Minibinder design against a Parcubacteria thiamine diphosphokinase

The target is thiamine diphosphokinase from the Parcubacteria group, possibly a single domain of it.

Target sequence: MSNTKQTILIGTGNVIIDQFLSIYKEDSSLVAVDGGANHLKKLDIIPDKIIGDLDSLENKEYWKENTEIIEISDQNSTDLEKALENTQSKLYLAFGFEGERFDHTLQILHVLSKYLKKNIIFFAGTDIIFRLPKRWSIELPIYTRISLYPLHKTNILASEGLKWPVDELEMQQGHLIGISNKTVNSTVSIEQKKPNLVCVTHAKFYAKIMQTLL

Starting binder sequence: QSDLFLSEEEEEAAEELFEELLDSFDDALAFQNPSEVFALYKSKLDQYRAQGIFSEEMYELFLRALEETYAFYQ

Predicted starting complex, target first:
């Protein structure tokens, strides 16, 4: 068994509390991104550190006494980018980066495009959002919703197990996307020329998804 | 084997009906006794088959989807 630890990131956006709590209790490190610590204060949870420019962080004196605070005032990057660049992990589970402000939600796509060497699963309500590797295979119940969205132009070399096959297609924003596809075999596989596809599916599969990214 | 021919519109309606059923089933499995939930939802699926709402091919696919979803919670 791999002894790989994951890092949980929590931002200011929407968090399904029961979902977060079921995952946080696993052996992982916890990093609050700026005002994401506000969620943790309400839960009486102390993160390992807080990273950001801290402009949305409440109770700063409380946090100074209880955890490490890494303040980064650089105007050229988002707080999520700062957290990713100032941590090392093979896998990130990210909560609270969608919801109230749509521009914060757009940074999910930016981060997935920018950090090709980091495996990041974003929790967005009942869904998860992550980037597919070049060769990806997974066992899922049939009739599972899978949406495929190209961050950049990508050629699909092979696909299996999808109701609407995508093999030999060129996918690109403004031309062809694969929203609301479904599995029709228990084994689903996709091979891309470049790893430019984002996948969206139900969050209950996050543990299976983790295994396919490591 | 006798099977029903469905129009494209009827097939779309049947798929939408099953998607709603599967979402409800998935939710119920998370919070209720799994074997009782499976029996109830399989009974609903069998009723739709008997009413001619699903073709034989659709019923087989939908039953397999129900079974695989159930197995995921085991």
């Amino acid at each position: 068994m791999s002894n790989t630890k994951q890092t949980i990131l929590i931002g200011t956006g929407n968090v399904i509390i029961d979902q977060f709590l079921s995952i946080y209790k696993e052996d992982s490190s916890l990093v609050a991104v700026d005002g994401g610590a506000n969620h943790l204060k309400k839960l009486d949870i102390i993160p390992d550190k807080i990273i950001g420019d801290l402009d949305s962080l409440e109770n700063k004196e409380y946090w100074k006494e209880n955890t490490e605070i890494i303040e980064i005032s650089d105007q050229n990057s988002t707080d999520l980018e700062k957290a990713l660049e100032n941590t090392q992990s093979k896998l990130y589970l990210a909560f609270g980066f969608e919801g109230e402000r749509f521009d914060h939600t757009l940074q999910i796509l930016h981060v997935l495009s920018k950090y090709l060497k980091k495996n990041i699963i974003f929790f967005a309500g009942t869904d998860i959002i992550f980037r597919l590797p070049k060769r990806w295979s997974i066992e899922l119940p049939i009739y599972t919703r899978i949406s495929l969205y190209p961050l950049h132009k990508t050629n699909i070399l092979a696909s299996e197990g999808l109701k609407w096959p995508v093999d030999e297609l060129e996918m690109q924003q403004g031309h062809l996307i694969g929203i609301s596809n479904k599995t029709v075999n228990s084994t689903v596989s996709i091979e891309q020329k470049k790893p430019n596809l984002v996948c969206v599916t139900h969050a209950k599969f996050y543990a299976k998804i983790m295994q396919t990214l490591l | 084997q006798s099977d029903l021919f469905l129009s494209e519109e009827e097939e779309e309606a049947a798929e939408e009906l099953f998607e709603e059923l599967l979402d409800s089933f998935d939710d119920a499995l998370a919070f209720q006794n799994p074997s009782e939930v499976f029996a109830l939802y399989k009974s609903k699926l069998d009723q739709y088959r008997a009413q001619g709402i699903f073709s034989e091919e659709m019923y087989e696919l939908f039953l397999r989807a129900l079974e695989e979803t159930y197995a995921f919670y085991q």

The structures and binding effects on this page are computed predictions, not measurements.

Round 1 makes E15A+E68Q in the starting binder, the first baseline. Binder Glu15, in helix 1, forms a salt bridge with target Lys163. Binder Glu68, in helix 3, rests against target Pro141 and Ile142 and hydrogen-bonds to Ser186 and the Ile142 backbone. For binding to the target, the pair is predicted to be detrimental. The variant cannot be placed reliably, perhaps because two carboxylates that help orient the helices are gone.

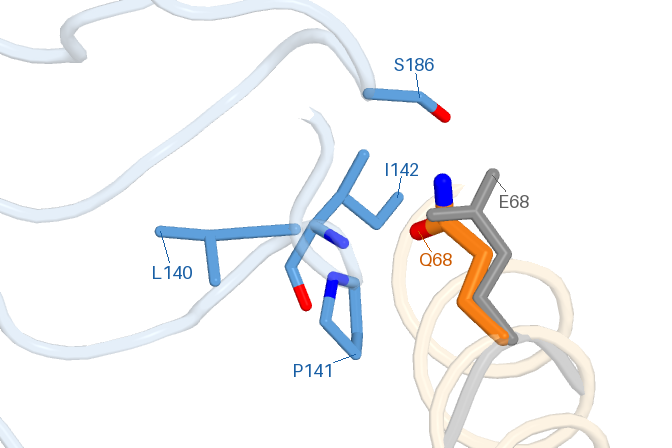
E68Q, overlaid on the earlier pose near target Pro141, Ile142 and Ser186, with the old side chain gray, the new one orange and target residues blue. These views use one predicted model apiece and draw its polar contacts as dashes; the text counts only contacts that most of the models share.

Round 2 tests L61V+F72I in helix 3. Binder Leu61 lies against target Ile142 and Tyr143, and binder Phe72 against target Lys204, Phe205 and Lys208. Swapping these in is expected to leave a weaker binder. No dependable binding arrangement emerges. Both new side chains are smaller and β-branched, so they may reach less far and suit the helix less well.

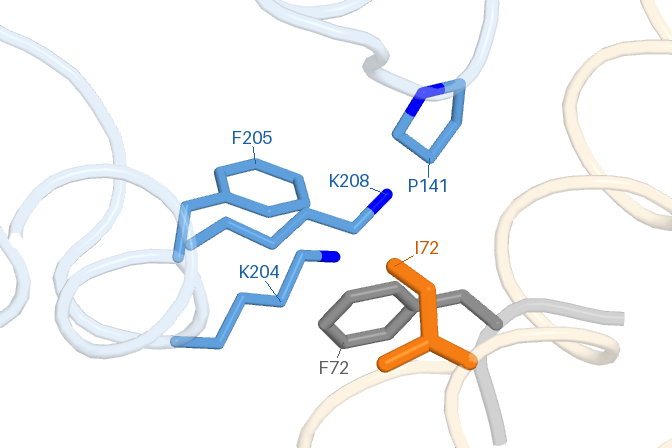
F72I beside target Pro141, Lys204, Phe205 and Lys208.

Round 3 tries L22F+T69V. Binder Leu22, in helix 1, contacts target Tyr143, while binder Thr69, in helix 3, only grazes target Pro141. Per the model, binding moves downward from the baseline. The binder's position is again uncertain, leaving no contacts to explain the result, though a phenyl ring might crowd Tyr143.

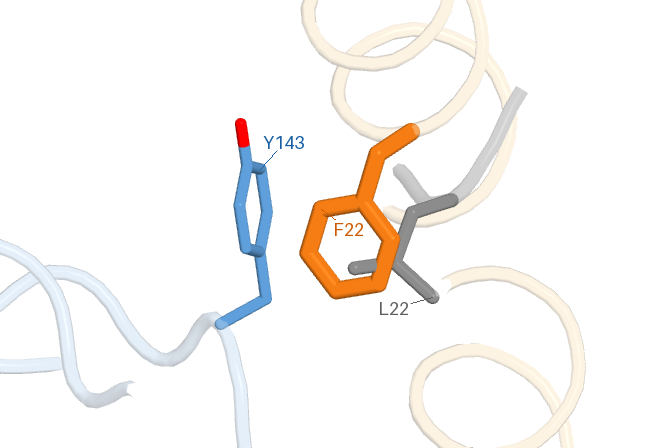
L22F beside target Tyr143.

Round 4 makes D26L+Y73F. Binder Asp26, in helix 1, forms a salt bridge with target Lys204, which binder Tyr73, in helix 3, just brushes. The pair is predicted to be highly beneficial and becomes the baseline. Both new residues settle against target Lys204 and Phe205, and Leu26 also meets target His202. Binder Asp23 gains a salt bridge with target Arg145, and binder Asp27 contacts target Thr126 and hydrogen-bonds to His202, although a few contacts lapse, including binder Glu68's bond to target Ser186. Covering the phenylalanine ring and the lysine's hydrocarbon stem probably repays more than an exposed ion pair does, but the two replacements' shares are unknown.

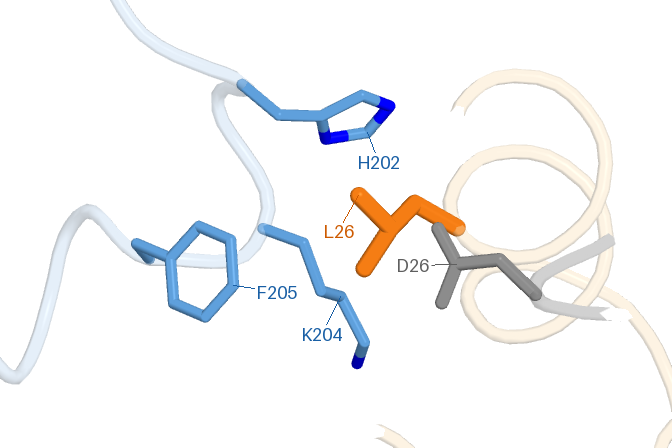
D26L beside target His202, Lys204 and Phe205.

Round 5 tests E15I+D27Q in helix 1. Binder Glu15 pairs with target Lys163, and binder Asp27 touches target Thr126 and hydrogen-bonds to His202. Swapping these in is predicted to leave a much weaker binder. Ile15 only skims target Tyr143 and Lys182, Gln27 scarcely meets Thr126 and His202, and the bridge from binder Asp23 to target Arg145 breaks. The helix seems to lose polar anchors at both sites.

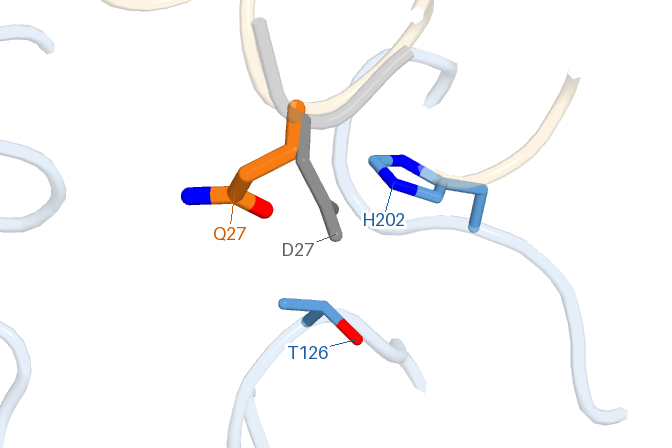
D27Q beside target Thr126 and His202.

Round 6 tries F5E+F31T. Binder Phe5, in a loop, has no lasting target contact, and binder Phe31, in helix 1, leans on target Asp18. Modelled binding moves neither up nor down appreciably, and the baseline stays. Neither new residue holds a contact, which suggests that the ring beside Asp18 contributes little.

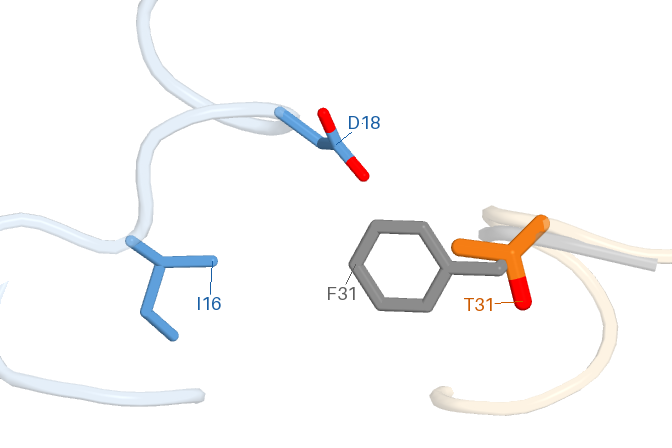
F31T near target Ile16 and Asp18.

Round 7 makes D27S+A30W in helix 1. Binder Asp27 contacts target Thr126 and His202, while binder Ala30 hardly reaches target Lys204. The computed effect on binding is beneficial, and both replacements join the baseline. Trp30 spreads across target Gln19, Ser22, Ile23, Ala203, Lys204 and Tyr206. Ser27 keeps a hydrogen bond to target His202 and adds one involving backbone, as does binder Asp23. The indole plausibly fills a space that alanine leaves empty, though this round cannot separate its effect from the serine's.

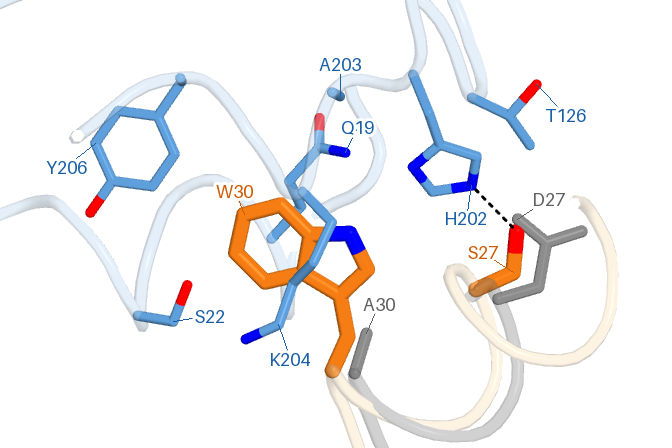
A30W and D27S among target Gln19, Ser22, His202, Lys204 and Tyr206.

Round 8 tests L61V+T69L in helix 3, where binder Leu61 rests on target Tyr143 and binder Thr69 now rests on target Pro141. Swapping these in is expected to leave a far weaker binder. Leu69 adds target Phe205, but Val61 nearly loses Tyr143. Binder Glu15 shifts from target Lys163 to Tyr143 and Lys182, binder Arg64 leaves target Ile142, and Ser27 loses its backbone bond to target His202. Valine may be too short here, as in round 2, or Leu69 may displace the helix.

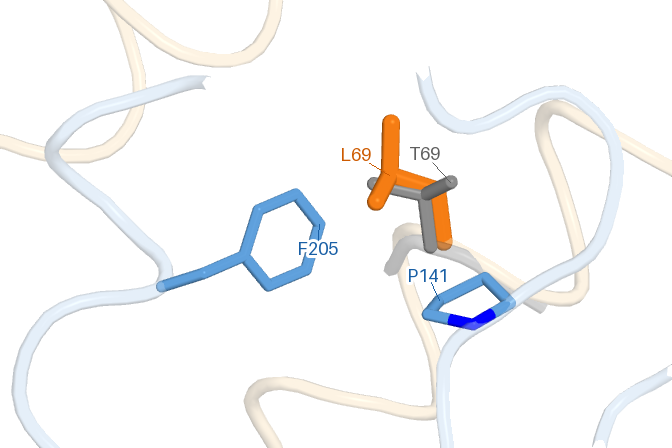
T69L beside target Pro141 and Phe205.

Round 9 tries L61E+A65F in helix 3. Binder Leu61 touches target Tyr143, and binder Ala65 touches both Ile142 and Tyr143. Per the model, binding moves sharply downward. Both new residues meet Tyr143, but position 65 loses Ile142, binder Phe18 comes off Tyr143, and the salt bridges from binder Glu15 and Glu19 to target Lys163 and Lys182 disappear. A bulky ring may wedge the surfaces apart, and a charge at 61 may suit this nonpolar patch poorly.

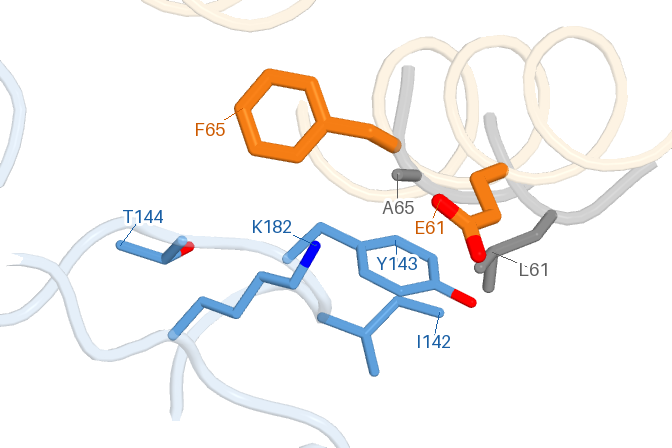
A65F and L61E around target Ile142, Tyr143, Thr144 and Lys182.

Round 10 makes S27D+F31H. Binder Ser27 hydrogen-bonds to target His202, and binder Phe31 lies against target Asp18 and Gln19. For binding, the pair is predicted to be about neutral and is not kept. Asp27 regains target Thr126 and retains one bond to His202, His31 makes no persistent contact, and binder Leu29 picks up target Lys204. Since restoring aspartate seems to cost little, Trp30 is the likelier source of the gain in round 7.

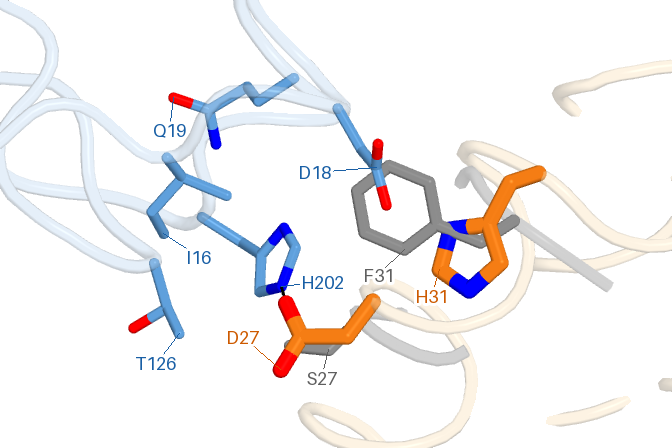
S27D and F31H near target Asp18, Gln19, Thr126 and His202.

Round 11 tests S27E+F62I. Binder Ser27 bonds to target His202, and binder Phe62, in helix 3, sits against target Tyr143. Swapping these in leaves a much weaker binder in the prediction. Glu27 still bonds to His202 and touches target Thr126, but Ile62 loses hold of the target. Binder Ala65 also leaves Tyr143, and the bridge from binder Glu15 to target Lys163 goes. The missing ring is a plausible cause, although the longer side chain at 27 may contribute.

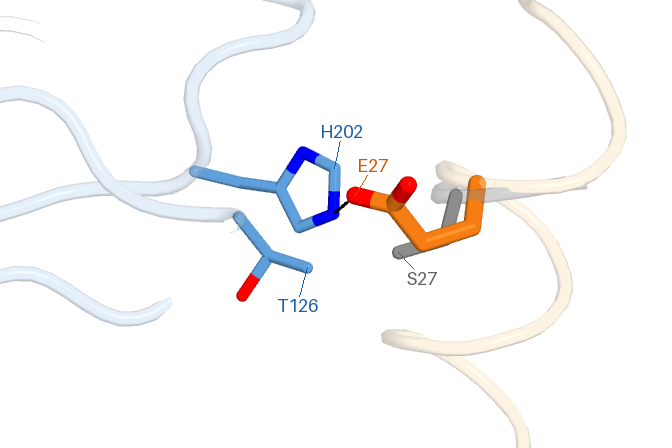
S27E beside target Thr126 and His202.

Round 12 tries F31T+F72Y. Binder Phe31 contacts target Asp18 and Gln19, and binder Phe72 contacts target Leu140, Pro141, Phe205 and Lys208. Computed binding stays roughly level, so the baseline is unchanged. Thr31 touches only Asp18. Tyr72 trades Lys208 for target Glu139, hydrogen-bonding to its backbone, and keeps the other contacts. The new bond may merely repay the cost of taking the hydroxyl out of water.

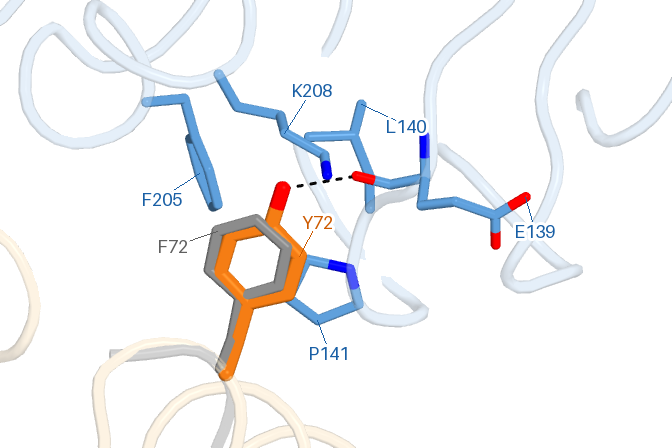
F72Y among target Glu139, Leu140, Pro141, Phe205 and Lys208.

Round 13 makes E19Q+S24N+F31T+L61Y. In the binder, Glu19 forms a salt bridge with target Lys182, Ser24 has no regular partner, Phe31 touches target Asp18 and Gln19, and Leu61 touches target Tyr143. The set is predicted to be beneficial, and all four enter the baseline. Binder Gln19 lies against target Arg145, Asn24 stays free, Thr31 keeps Asp18, and binder Leu29 meets target Lys204. Tyr61 covers both target Ile142 and Tyr143. That broader coverage is a reasonable explanation, but no replacement is tested alone.

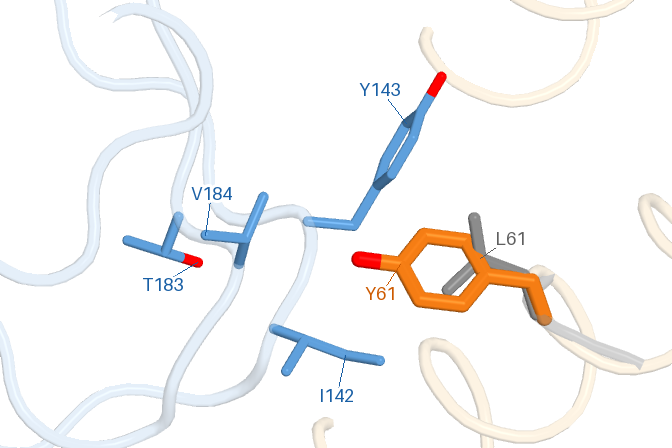
L61Y beside target Ile142, Tyr143, Thr183 and Val184.

Round 14 tests L29I+E68L. Binder Leu29, in helix 1, rests on target Lys204, and binder Glu68 lies along target Pro141 and Ile142, bonding to the latter's backbone. Swapping these in is expected to leave a far weaker binder. The model finds no trustworthy placement. Leucine cannot make that hydrogen bond and may leave a backbone group buried without a partner.

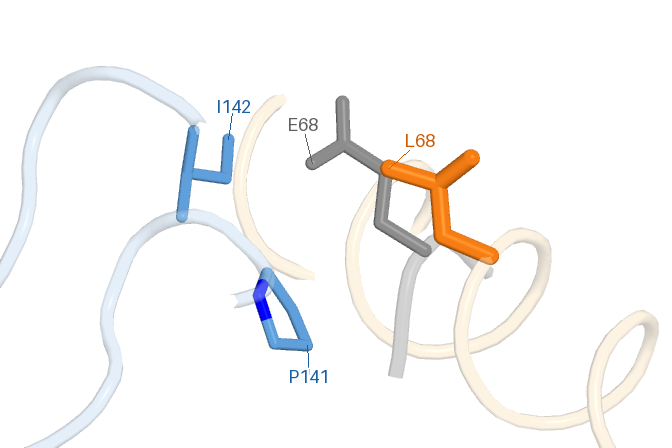
E68L, overlaid on the earlier pose near target Pro141 and Ile142.

Round 15 tries L29Q+E68I, again replacing the binder's contacts with target Lys204 and with Pro141 and Ile142. Per the model, binding moves steeply downward, and the arrangement of the complex is unresolved. Glutamine, leucine and isoleucine at 68 all accompany this loss of definition, suggesting that the carboxylate matters. Each comes with a second replacement, however, so Leu29 may matter too.

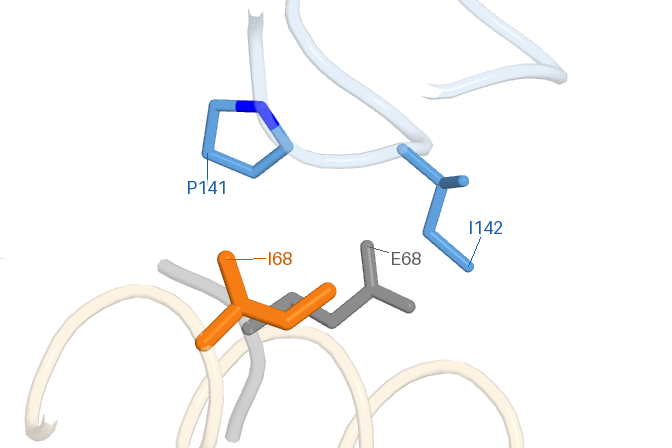
E68I, overlaid on the earlier pose near target Pro141 and Ile142.

Round 16 makes W30F+F62V. Binder Trp30 spans the target from Gln19, Ser22 and Ile23 to Ala203, Lys204 and Tyr206, and binder Phe62 touches target Tyr143. The pair is predicted to be severely detrimental. Phe30 reaches only target His202, Ala203 and Lys204, and Val62 has no stable contact. Binder Leu29 and Ala65 lose target Lys204 and Tyr143, respectively. Both new side chains appear too small for their sites.

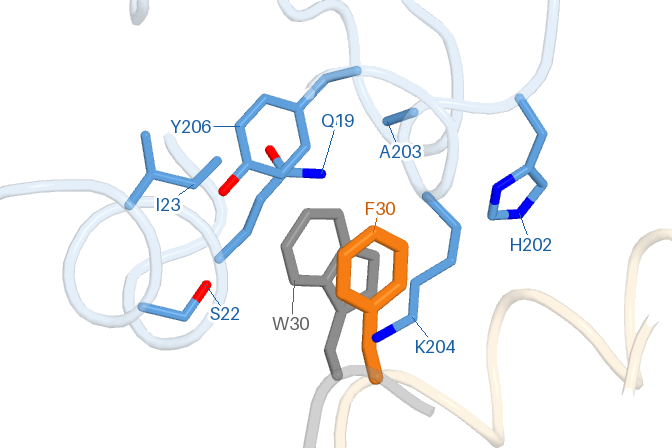
W30F among target Gln19, Ser22, Ile23, Ala203, Lys204 and Tyr206.

Round 17 tests A13E+N33T. Neither binder Ala13, in helix 1, nor binder Asn33, in a loop, keeps contact with the target. Swapping these in is predicted to leave an about equally good binder, and the baseline stays. The new residues also remain clear of the interface, which probably explains the indifference.

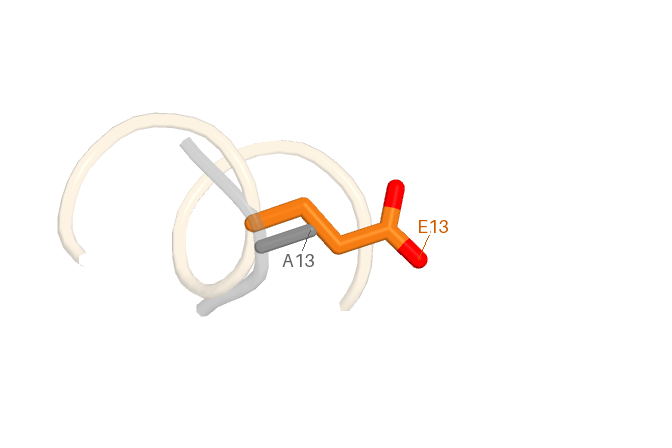
A13E, with no target residue close enough to draw.

The best design is the round 13 baseline, carrying E19Q+S24N+D26L+D27S+A30W+F31T+L61Y+Y73F. It is predicted to bind far better than the start, with a confidently modelled interface.

Final binder sequence: QSDLFLSEEEEEAAEELFQELLDNFLSALWTQNPSEVFALYKSKLDQYRAQGIFSEEMYEYFLRALEETYAFFQ

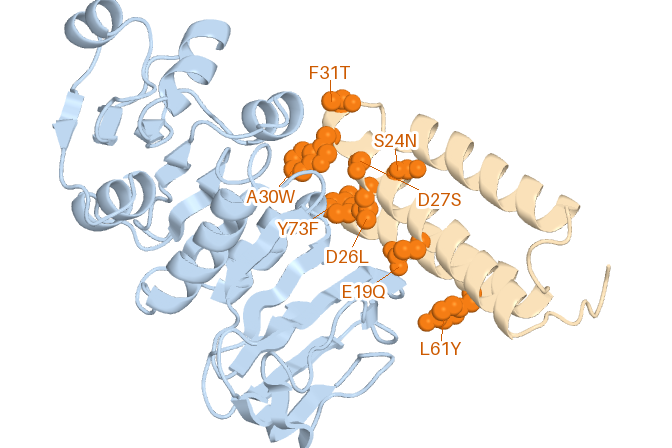
The final complex, with the target pale blue, the binder pale orange and side chains that differ from the start as orange spheres.

The predictions favor nonpolar coverage of two target patches. Around target Lys204 and Phe205, they favor leucine at binder position 26, phenylalanine at 73, phenylalanine or tyrosine at 72, and tryptophan at 30 reaching across to target Ile23 and Tyr206. Around target Ile142 and Tyr143, they favor binder Phe18, Leu22, Tyr61 and Phe62, with a small alanine at 65. The preferred polar anchors are binder Glu15 near target Lys163 and Lys182, Asp23 near target Arg145, serine or aspartate at 27 for target His202, and Glu68 at the target Ile142 backbone. Binder positions 5, 13, 31 and 33 appear tolerant.

With the caveat that every replacement is tested in combination, the predictions argue against removing the carboxylates at binder positions 15 and 68, changing Leu29, shrinking Trp30, placing β-branched residues at 61, 62 or 72, and adding bulk at 22, 27, 65 or 69.